# Reading a nanobody interface on a rubrerythrin-family protein

A lone tryptophan sits amid leucines and polar side chains on a helical face of the target, a rubrerythrin diiron-binding domain-containing protein from Eubacteriales. The binder is a nanobody (VHH) modelled against this face. Every structure and outcome here is predicted, and none rests on a binding measurement.

Target sequence: MDNKKGLVITNRDRVLRAWQNSTELVRDYQAYAHEIDDKELASLFAQYAEDEAFHASKLLELLL

Starting nanobody: QVQLVESGGGLVQAGGSLRLSCAASGFTLGDYIPAWFRRAPGKEREFVAAIDAGYGLTFYTDSVKGRFTISRDHAKNTVSLQMNSLRPEDTAVYYCAIFNEETQEVYWGQGTRVTVSA

This is the structural model for those sequences.
Amino acid sequence: MDNKKGLVITNRDRVLRAWQNSTELVRDYQAYAHEIDDKELASLFAQYAEDEAFHASKLLELLL
Amino acid sequence: QVQLVESGGGLVQAGGSLRLSCAASGFTLGDYIPAWFRRAPGKEREFVAAIDAGYGLTFYTDSVKGRFTISRDHAKNTVSLQMNSLRPEDTAVYYCAIFNEETQEVYWGQGTRVTVSA
Repeated sequence: MDNKKGLVITNRDRVLRAWQNSTELVRDYQAYAHEIDDKELASLFAQYAEDEAFHASKLLELLL
Repeated sequence: QVQLVESGGGLVQAGGSLRLSCAASGFTLGDYIPAWFRRAPGKEREFVAAIDAGYGLTFYTDSVKGRFTISRDHAKNTVSLQMNSLRPEDTAVYYCAIFNEETQEVYWGQGTRVTVSA
């Protein structure tokens, strides 16, 4: 029973935190993809941004 | 307090375009994450698109990437979904939703119907 007030971490709190972390990674990876001159490395970060955006969208679906 | 009013639905031929709009009142969209969901006949509600209000980051379900664009207008406190290259599979009732990260509250609009004919 997770009714202890003020300090209870719920599953919804865990999903919210994960969503926030995933969106931060998407922003970072997109920035790296634009900044890096190395075409292969920039492409890797662009792909990682896409993967992380997918994770973020699935987490957001759980919050809604 | 919070009200969401969708508009822009209708009947359109495959390959056509529609622009949905969702007007919010009672809250500032800067504190909320707006999203679009849809429910096709006989199916469960599915995620379509969302925009992170604080950073402008957009998210889309795979089936609409490259065809749909979510955007918002800060002055009008609205969020829009531009739907291009529409397919019969996009036929659904489209719902606007907003999520408050701080309170974890969710609000839904009543929906607007989109019908795409072959």

Numbering runs sequentially along each chain, without an antibody scheme. At the start, the target's Trp19 meets binder Ile33 in CDR1 and Glu101 in CDR3. CDR2 covers the area around target Thr23 and Arg27, while CDR3 and the framework share target Leu64. Each round mutates the running best, initially this starting design, and is judged against it.

## Round 1

What does Glu101→Tyr + Gln104→Trp + Val106→Tyr do in CDR3?

Prediction: The variant underperforms in silico and has no reliable pose. The original residues hydrogen-bond to target Arg12, Asp13 and Gln20 and rest against Leu16, Trp19 and Leu64. The aromatic rings may disrupt those bonds or crowd the loop, but no single mutation can be blamed.

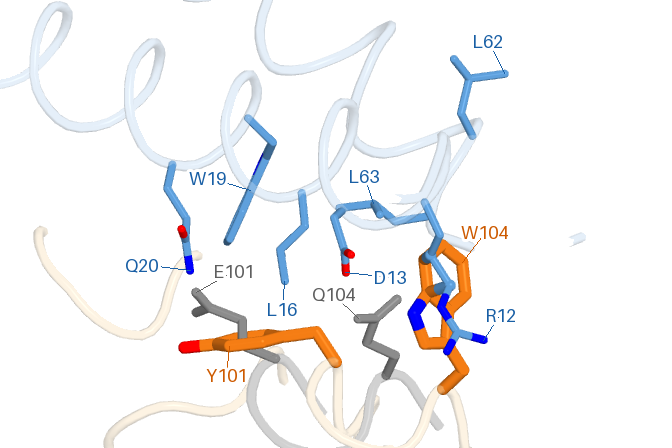
Gln104→Trp and Glu101→Tyr near target Arg12, Asp13, Leu16, Trp19 and Gln20, with old side chains gray, new ones orange and target residues blue. The close-ups each come from a single predicted structure, whose polar contacts are dashed; a bond that most other predictions lack is treated as absent in the text.

## Round 2

How does Phe99→Arg in CDR3 affect binding?

Prediction: Predicted affinity is far lower. Binder Phe99 nestles among target Leu16, Leu63 and Leu64, whereas the arginine variant cannot be placed with confidence. Leucines offer nothing to compensate a buried charge, which probably accounts for the loss.

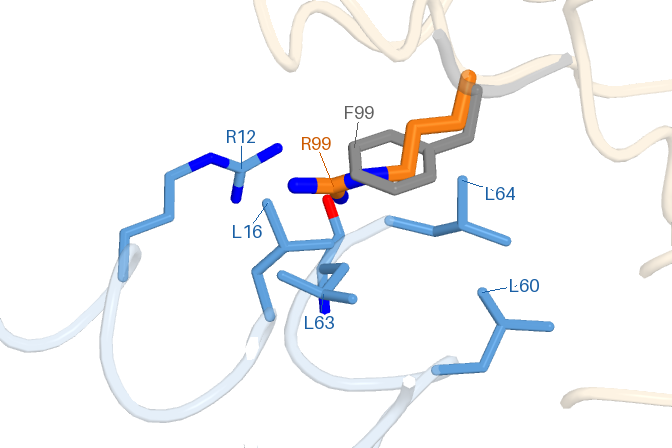
Phe99→Arg, overlaid on the earlier pose, beside target Leu16, Leu60, Leu63 and Leu64.

## Round 3

Asp52→Glu lengthens an acidic CDR2 side chain by one carbon. What follows?

Prediction: The mutation is predicted to boost binding and joins the running best. Binder Asp52 forms a salt bridge with target Arg27, while Glu52 instead lies against target Trp19 and Thr23. Binder Phe59 also reaches Trp19, and binder Glu101 exchanges its packing on that ring for a hydrogen bond to it and contact with target Leu16. A closer fit around the tryptophan seems to outweigh the lost salt bridge.

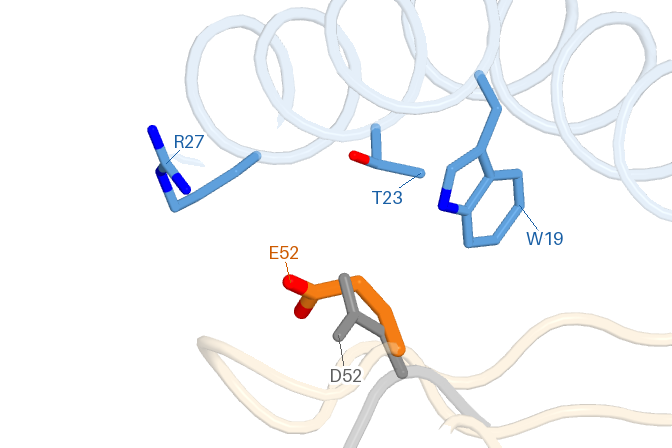
Asp52→Glu with target Trp19, Thr23 and Arg27.

## Round 4

What happens when Glu101→Arg reverses a charge in CDR3?

Prediction: This variant underperforms in silico. Binder Glu101 hydrogen-bonds to target Trp19 and Gln20, and with arginine no dependable pose emerges. A carboxylate can accept a hydrogen bond from the tryptophan's ring NH, so arginine, a donor, is probably a poor chemical match.

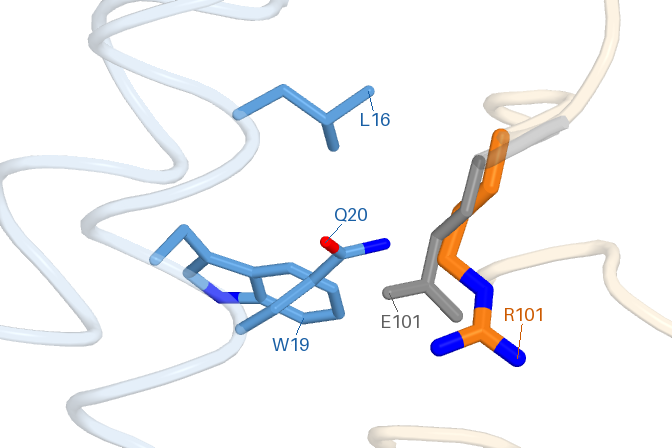
Glu101→Arg beside target Leu16, Trp19 and Gln20.

## Round 5

How does the design respond to Ile33→Thr in CDR1?

Prediction: Predicted affinity is about the same, and the running best keeps isoleucine. Binder Ile33 leans on target Trp19 and Leu60, which the smaller threonine only grazes. Binder Phe59 also loses Trp19, while binder Leu57 gains target Thr23. Either the lost packing is worth little or the new contact offsets it.

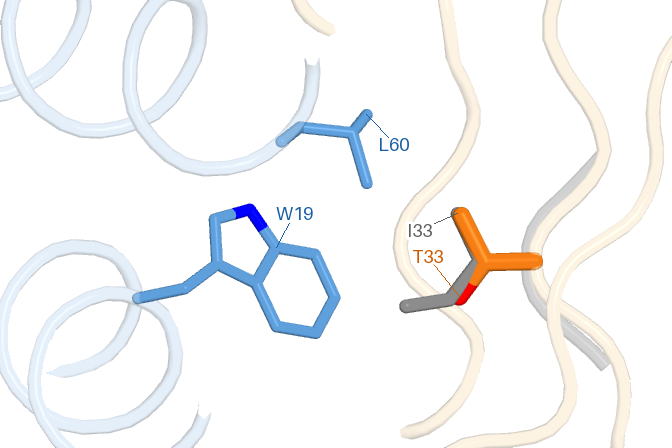
Ile33→Thr next to target Trp19 and Leu60.

## Round 6

Tyr55→Gly removes a CDR2 side chain. What is the effect?

Prediction: The variant performs about equally in silico and is not adopted. Binder Tyr55 rests against target Arg27, whereas glycine makes no lasting contact. Binder Glu52 leaves target Trp19 and Thr23 for a salt bridge with Arg27, and binder Leu57 picks up Thr23. This rearrangement may make up for the missing ring.

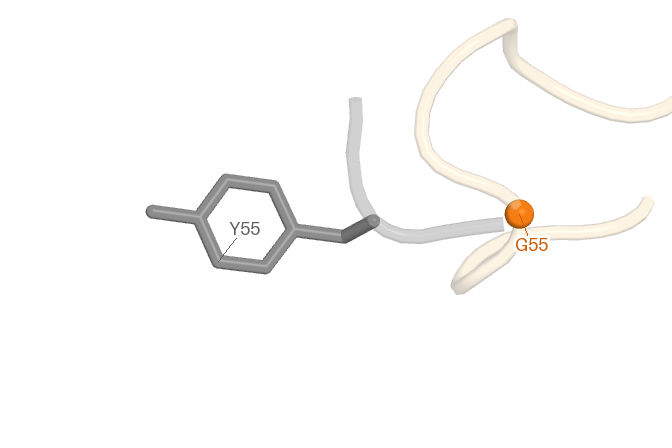
Tyr55→Gly, with the old binder overlaid on the new pose and no target residue near enough to draw.

## Round 7

Where does Glu101→Thr in CDR3 leave the design?

Prediction: Predicted affinity is lower. Threonine still touches target Leu16 but lacks glutamate's hydrogen bonds to Trp19 and Gln20, presumably because it is too short. Binder Gln104 also stops packing against target Arg12, and a new contact between binder Leu57 and target Thr23 apparently cannot compensate.

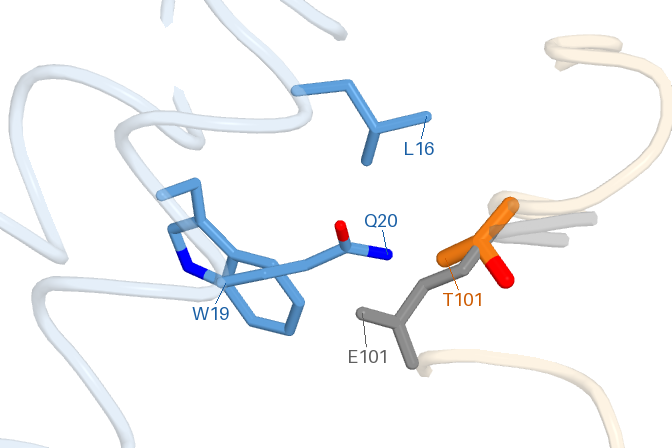
Glu101→Thr with target Leu16, Trp19 and Gln20.

## Round 8

What about an aromatic ring at the same position, Glu101→Phe?

Prediction: The mutation is predicted to diminish binding, and the complex has no trustworthy pose. Phenylalanine could in principle pack against target Leu16 and Trp19, but it cannot reproduce glutamate's hydrogen bonds to Trp19 and Gln20. Hydrophobic bulk appears to be no substitute here.

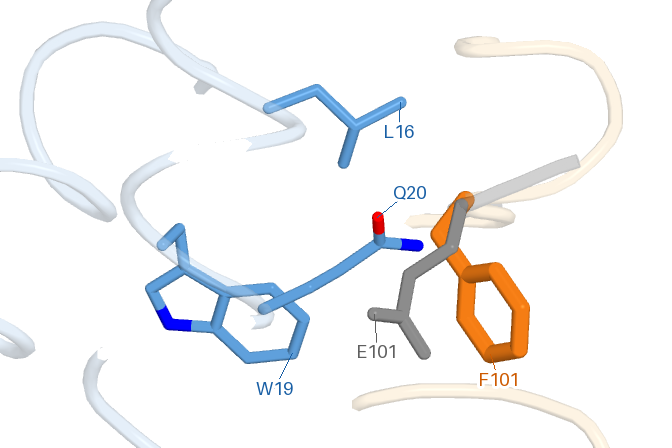
Glu101→Phe near target Leu16, Trp19 and Gln20.

## Round 9

Glu101→Asp keeps the charge on a shorter side chain. How does it fare?

Prediction: It underperforms in silico, so glutamate stays. Aspartate only brushes target Leu16, Trp19 and Gln20. Binder Ile33 also loses target Leu60, and binder Gln104 loses its backbone hydrogen bond with target Arg12. The position seems to need glutamate's reach as well as its chemistry.

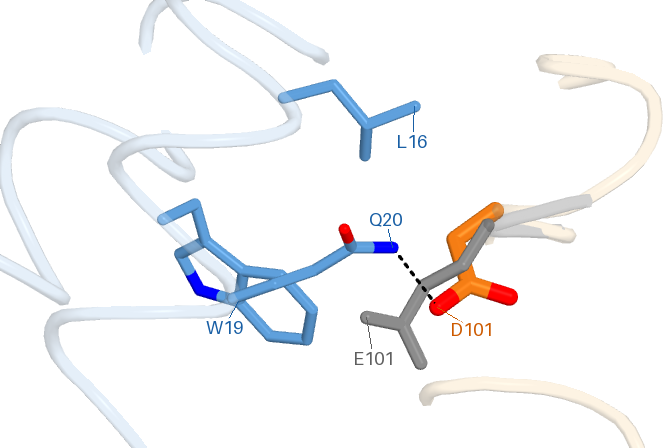
Glu101→Asp alongside target Leu16, Trp19 and Gln20.

## Round 10

What does Phe59→Arg do in CDR2?

Prediction: It is predicted to diminish binding sharply. Binder Phe59 covers target Trp19, Thr23, Ala53 and Ala56, and the arginine variant finds no convincing pose. Small alanines leave room for a flat ring, and this largely nonpolar surface probably accommodates a charge poorly.

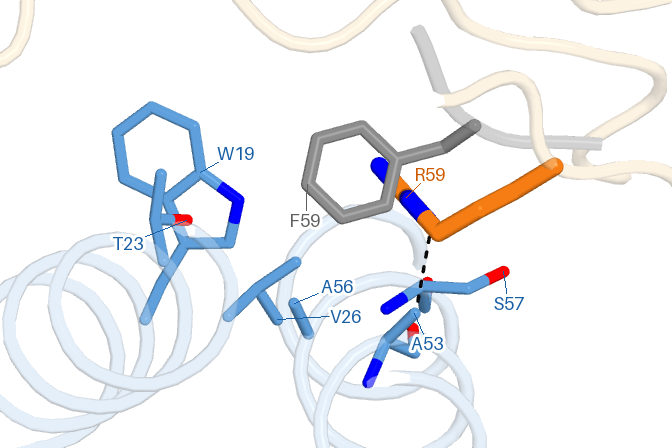
Phe59→Arg among target Trp19, Thr23, Val26, Ala53 and Ala56.

## Round 11

How does Glu52→Asp + Phe59→Met + Ile98→Tyr, spanning CDR2 and CDR3, compare?

Prediction: Predicted affinity is lower, and the pose is uncertain. In the running best, binder Glu52 and Phe59 both contact target Trp19 and Thr23, while binder Ile98 scarcely reaches target Leu64. Undoing round 3 and removing the Phe59 ring are plausible causes, though neither can be separated from the new tyrosine.

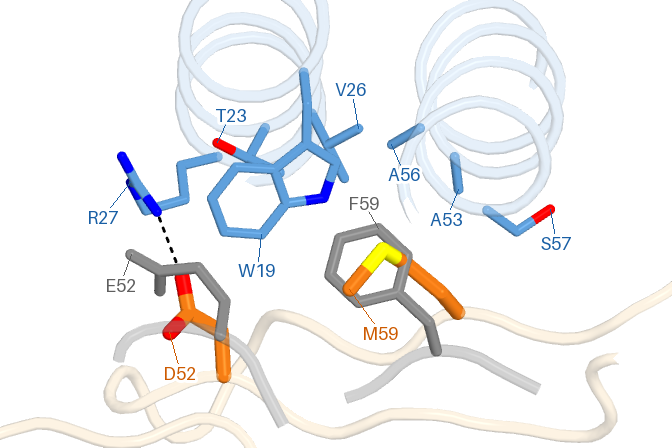
Phe59→Met and Glu52→Asp with target Trp19, Thr23, Arg27, Ala53 and Ala56.

## Round 12

Ala50→Trp puts a much larger side chain into CDR2. What is the result?

Prediction: The variant outperforms in silico and becomes the running best. Alanine hardly reaches target Leu60, but tryptophan fits against target Trp19, Ala56, Ser57 and Leu60 and hydrogen-bonds to Ser57. It likely fills vacant space while satisfying its ring NH.

Its neighbours adjust. Binder Phe59 shifts from target Trp19 and Thr23 to Val26, binder Glu52 trades Trp19 for a salt bridge with target Arg27, and binder Phe99 gains contact with Trp19.

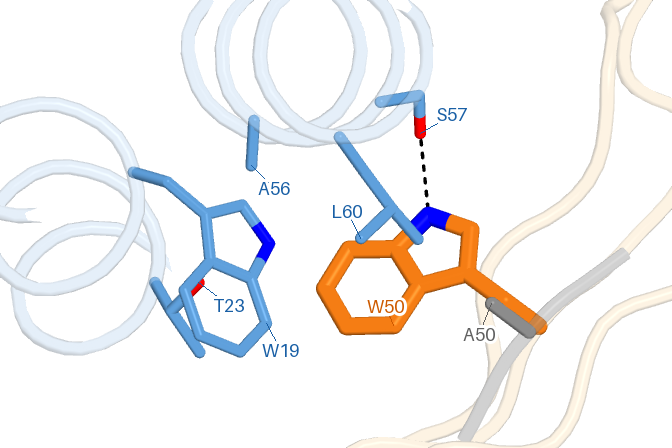
Ala50→Trp among target Trp19, Thr23, Ala56, Ser57 and Leu60.

## Round 13

What comes of removing a CDR2 hydroxyl through Tyr55→Phe?

Prediction: Modelled binding is essentially unchanged, and tyrosine remains in the running best. Either ring lies against target Arg27, and no other contact changes, suggesting that the hydroxyl contributes little.

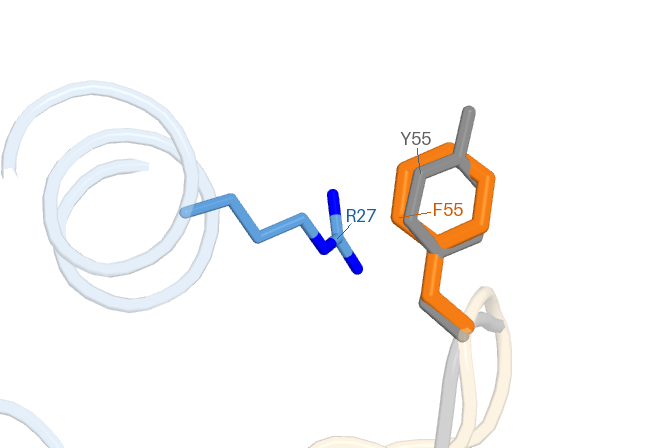
Tyr55→Phe beside target Arg27.

## Round 14

How does Asp31→Thr + Ile33→Thr + Trp50→Ala play out across CDR1 and CDR2?

Prediction: The combination underperforms in silico. Binder position 31 makes no stable contact either way, Thr33 loses target Trp19, and Ala50 gives up the tryptophan's packing and its hydrogen bond to target Ser57. Binder Glu52 moves from target Arg27 back to Trp19, binder Phe99 loses Trp19, and binder Phe59 regains target Ala56. Rounds 5 and 12 point to the removal of Trp50 as the likeliest cause.

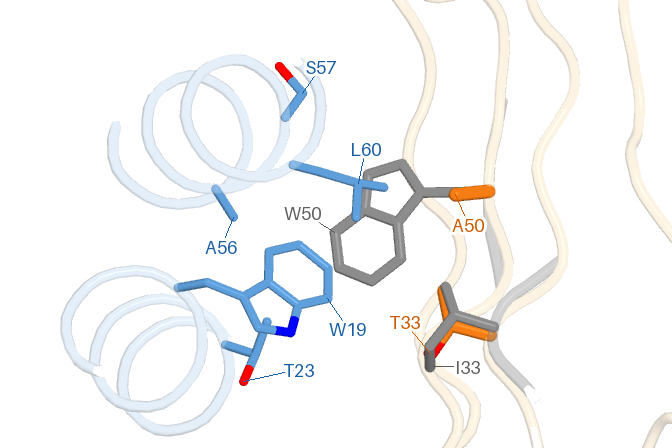
Trp50→Ala and Ile33→Thr near target Trp19, Thr23, Ala56, Ser57 and Leu60.

## Round 15

What happens with Ile33→Trp + Trp50→Tyr + Val106→Phe, one mutation in each CDR?

Prediction: Predicted affinity is much lower, with no credible pose. Binder Ile33 and Val106 touch target Trp19 and Leu64 respectively, and larger rings may crowd those spots. Tyrosine may also fail to match the fit of binder Trp50 around target Ser57. The share of each mutation is unknown.

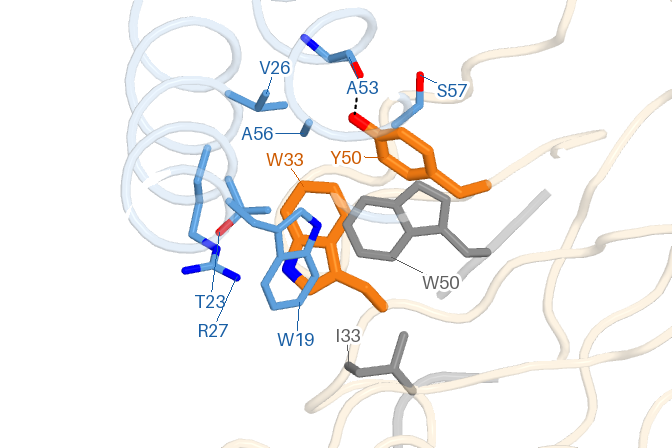
Trp50→Tyr and Ile33→Trp with target Trp19, Thr23, Ala56 and Ser57.

## Round 16

With binder Trp50 now in place, how does Phe59→Arg fare?

Prediction: It again underperforms badly in silico. Binder Phe59 now sits on target Val26 and Ala53, and the arginine variant still cannot be reliably positioned. Both surroundings are largely nonpolar, supporting the idea that this patch disfavors a charge.

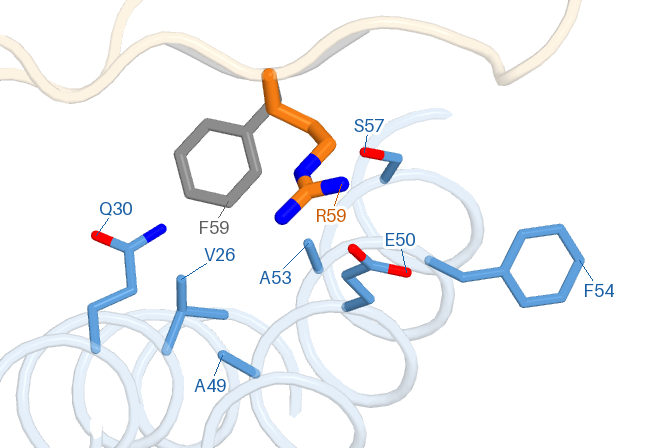
Phe59→Arg, overlaid on the earlier pose, near target Val26, Gln30, Glu50, Ala53 and Phe54.

## Round 17

What is the effect of Ala35→Ser + Glu52→Thr + Tyr55→Gly in CDR1 and CDR2?

Prediction: Predicted affinity is higher, and all three mutations enter the running best. Binder Ser35, like alanine, only skims target Leu64. Binder Thr52 replaces glutamate's packing on target Thr23 and salt bridge to Arg27 with glancing contacts, and Gly55 gives up the ring's contact with Arg27. These losses do not explain the gain, and no one mutation can take the credit.

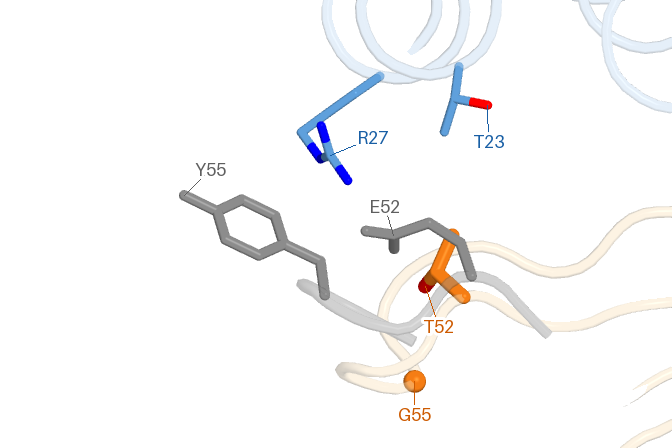
Glu52→Thr and Tyr55→Gly beside target Thr23 and Arg27.

## The overall best design

The round 17 variant far outperforms the starting nanobody in silico and has a confidently modelled interface. It carries Ala35→Ser + Ala50→Trp + Asp52→Thr + Tyr55→Gly.

Final nanobody: QVQLVESGGGLVQAGGSLRLSCAASGFTLGDYIPSWFRRAPGKEREFVAWITAGGGLTFYTDSVKGRFTISRDHAKNTVSLQMNSLRPEDTAVYYCAIFNEETQEVYWGQGTRVTVSA

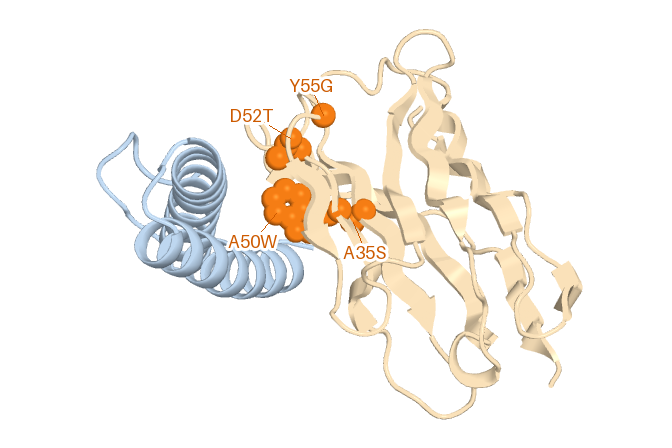
The final complex, with the target pale blue, the binder pale orange and side chains that differ from the start as orange spheres.

## What this target wants from a binder

The predictions favor an aromatic core over the target's nonpolar face. Binder Trp50 spans target Trp19 and Leu60 and hydrogen-bonds to Ser57, binder Phe59 covers target Val26 and Ala53, and binder Phe99 meets Trp19 and the leucine cluster. Framework Phe37, Phe47 and Trp108 extend the packing along target Ser57, Glu61 and Leu64, though their importance is untested.

At binder position 101, glutamate is favored over every alternative tried, even though the final model shows it packing on target Trp19 without the earlier hydrogen bonds. Binder Gln104 hydrogen-bonds to target Arg12 and binder Val106 touches target Leu64, but neither is varied alone. Binder positions 33 and 55 tolerate smaller residues, and position 52 does not need a salt bridge to target Arg27.

The predictions argue against arginine at binder positions 59 and 99, replacing Glu101, shrinking Trp50 back to alanine, and introducing several bulky rings at once.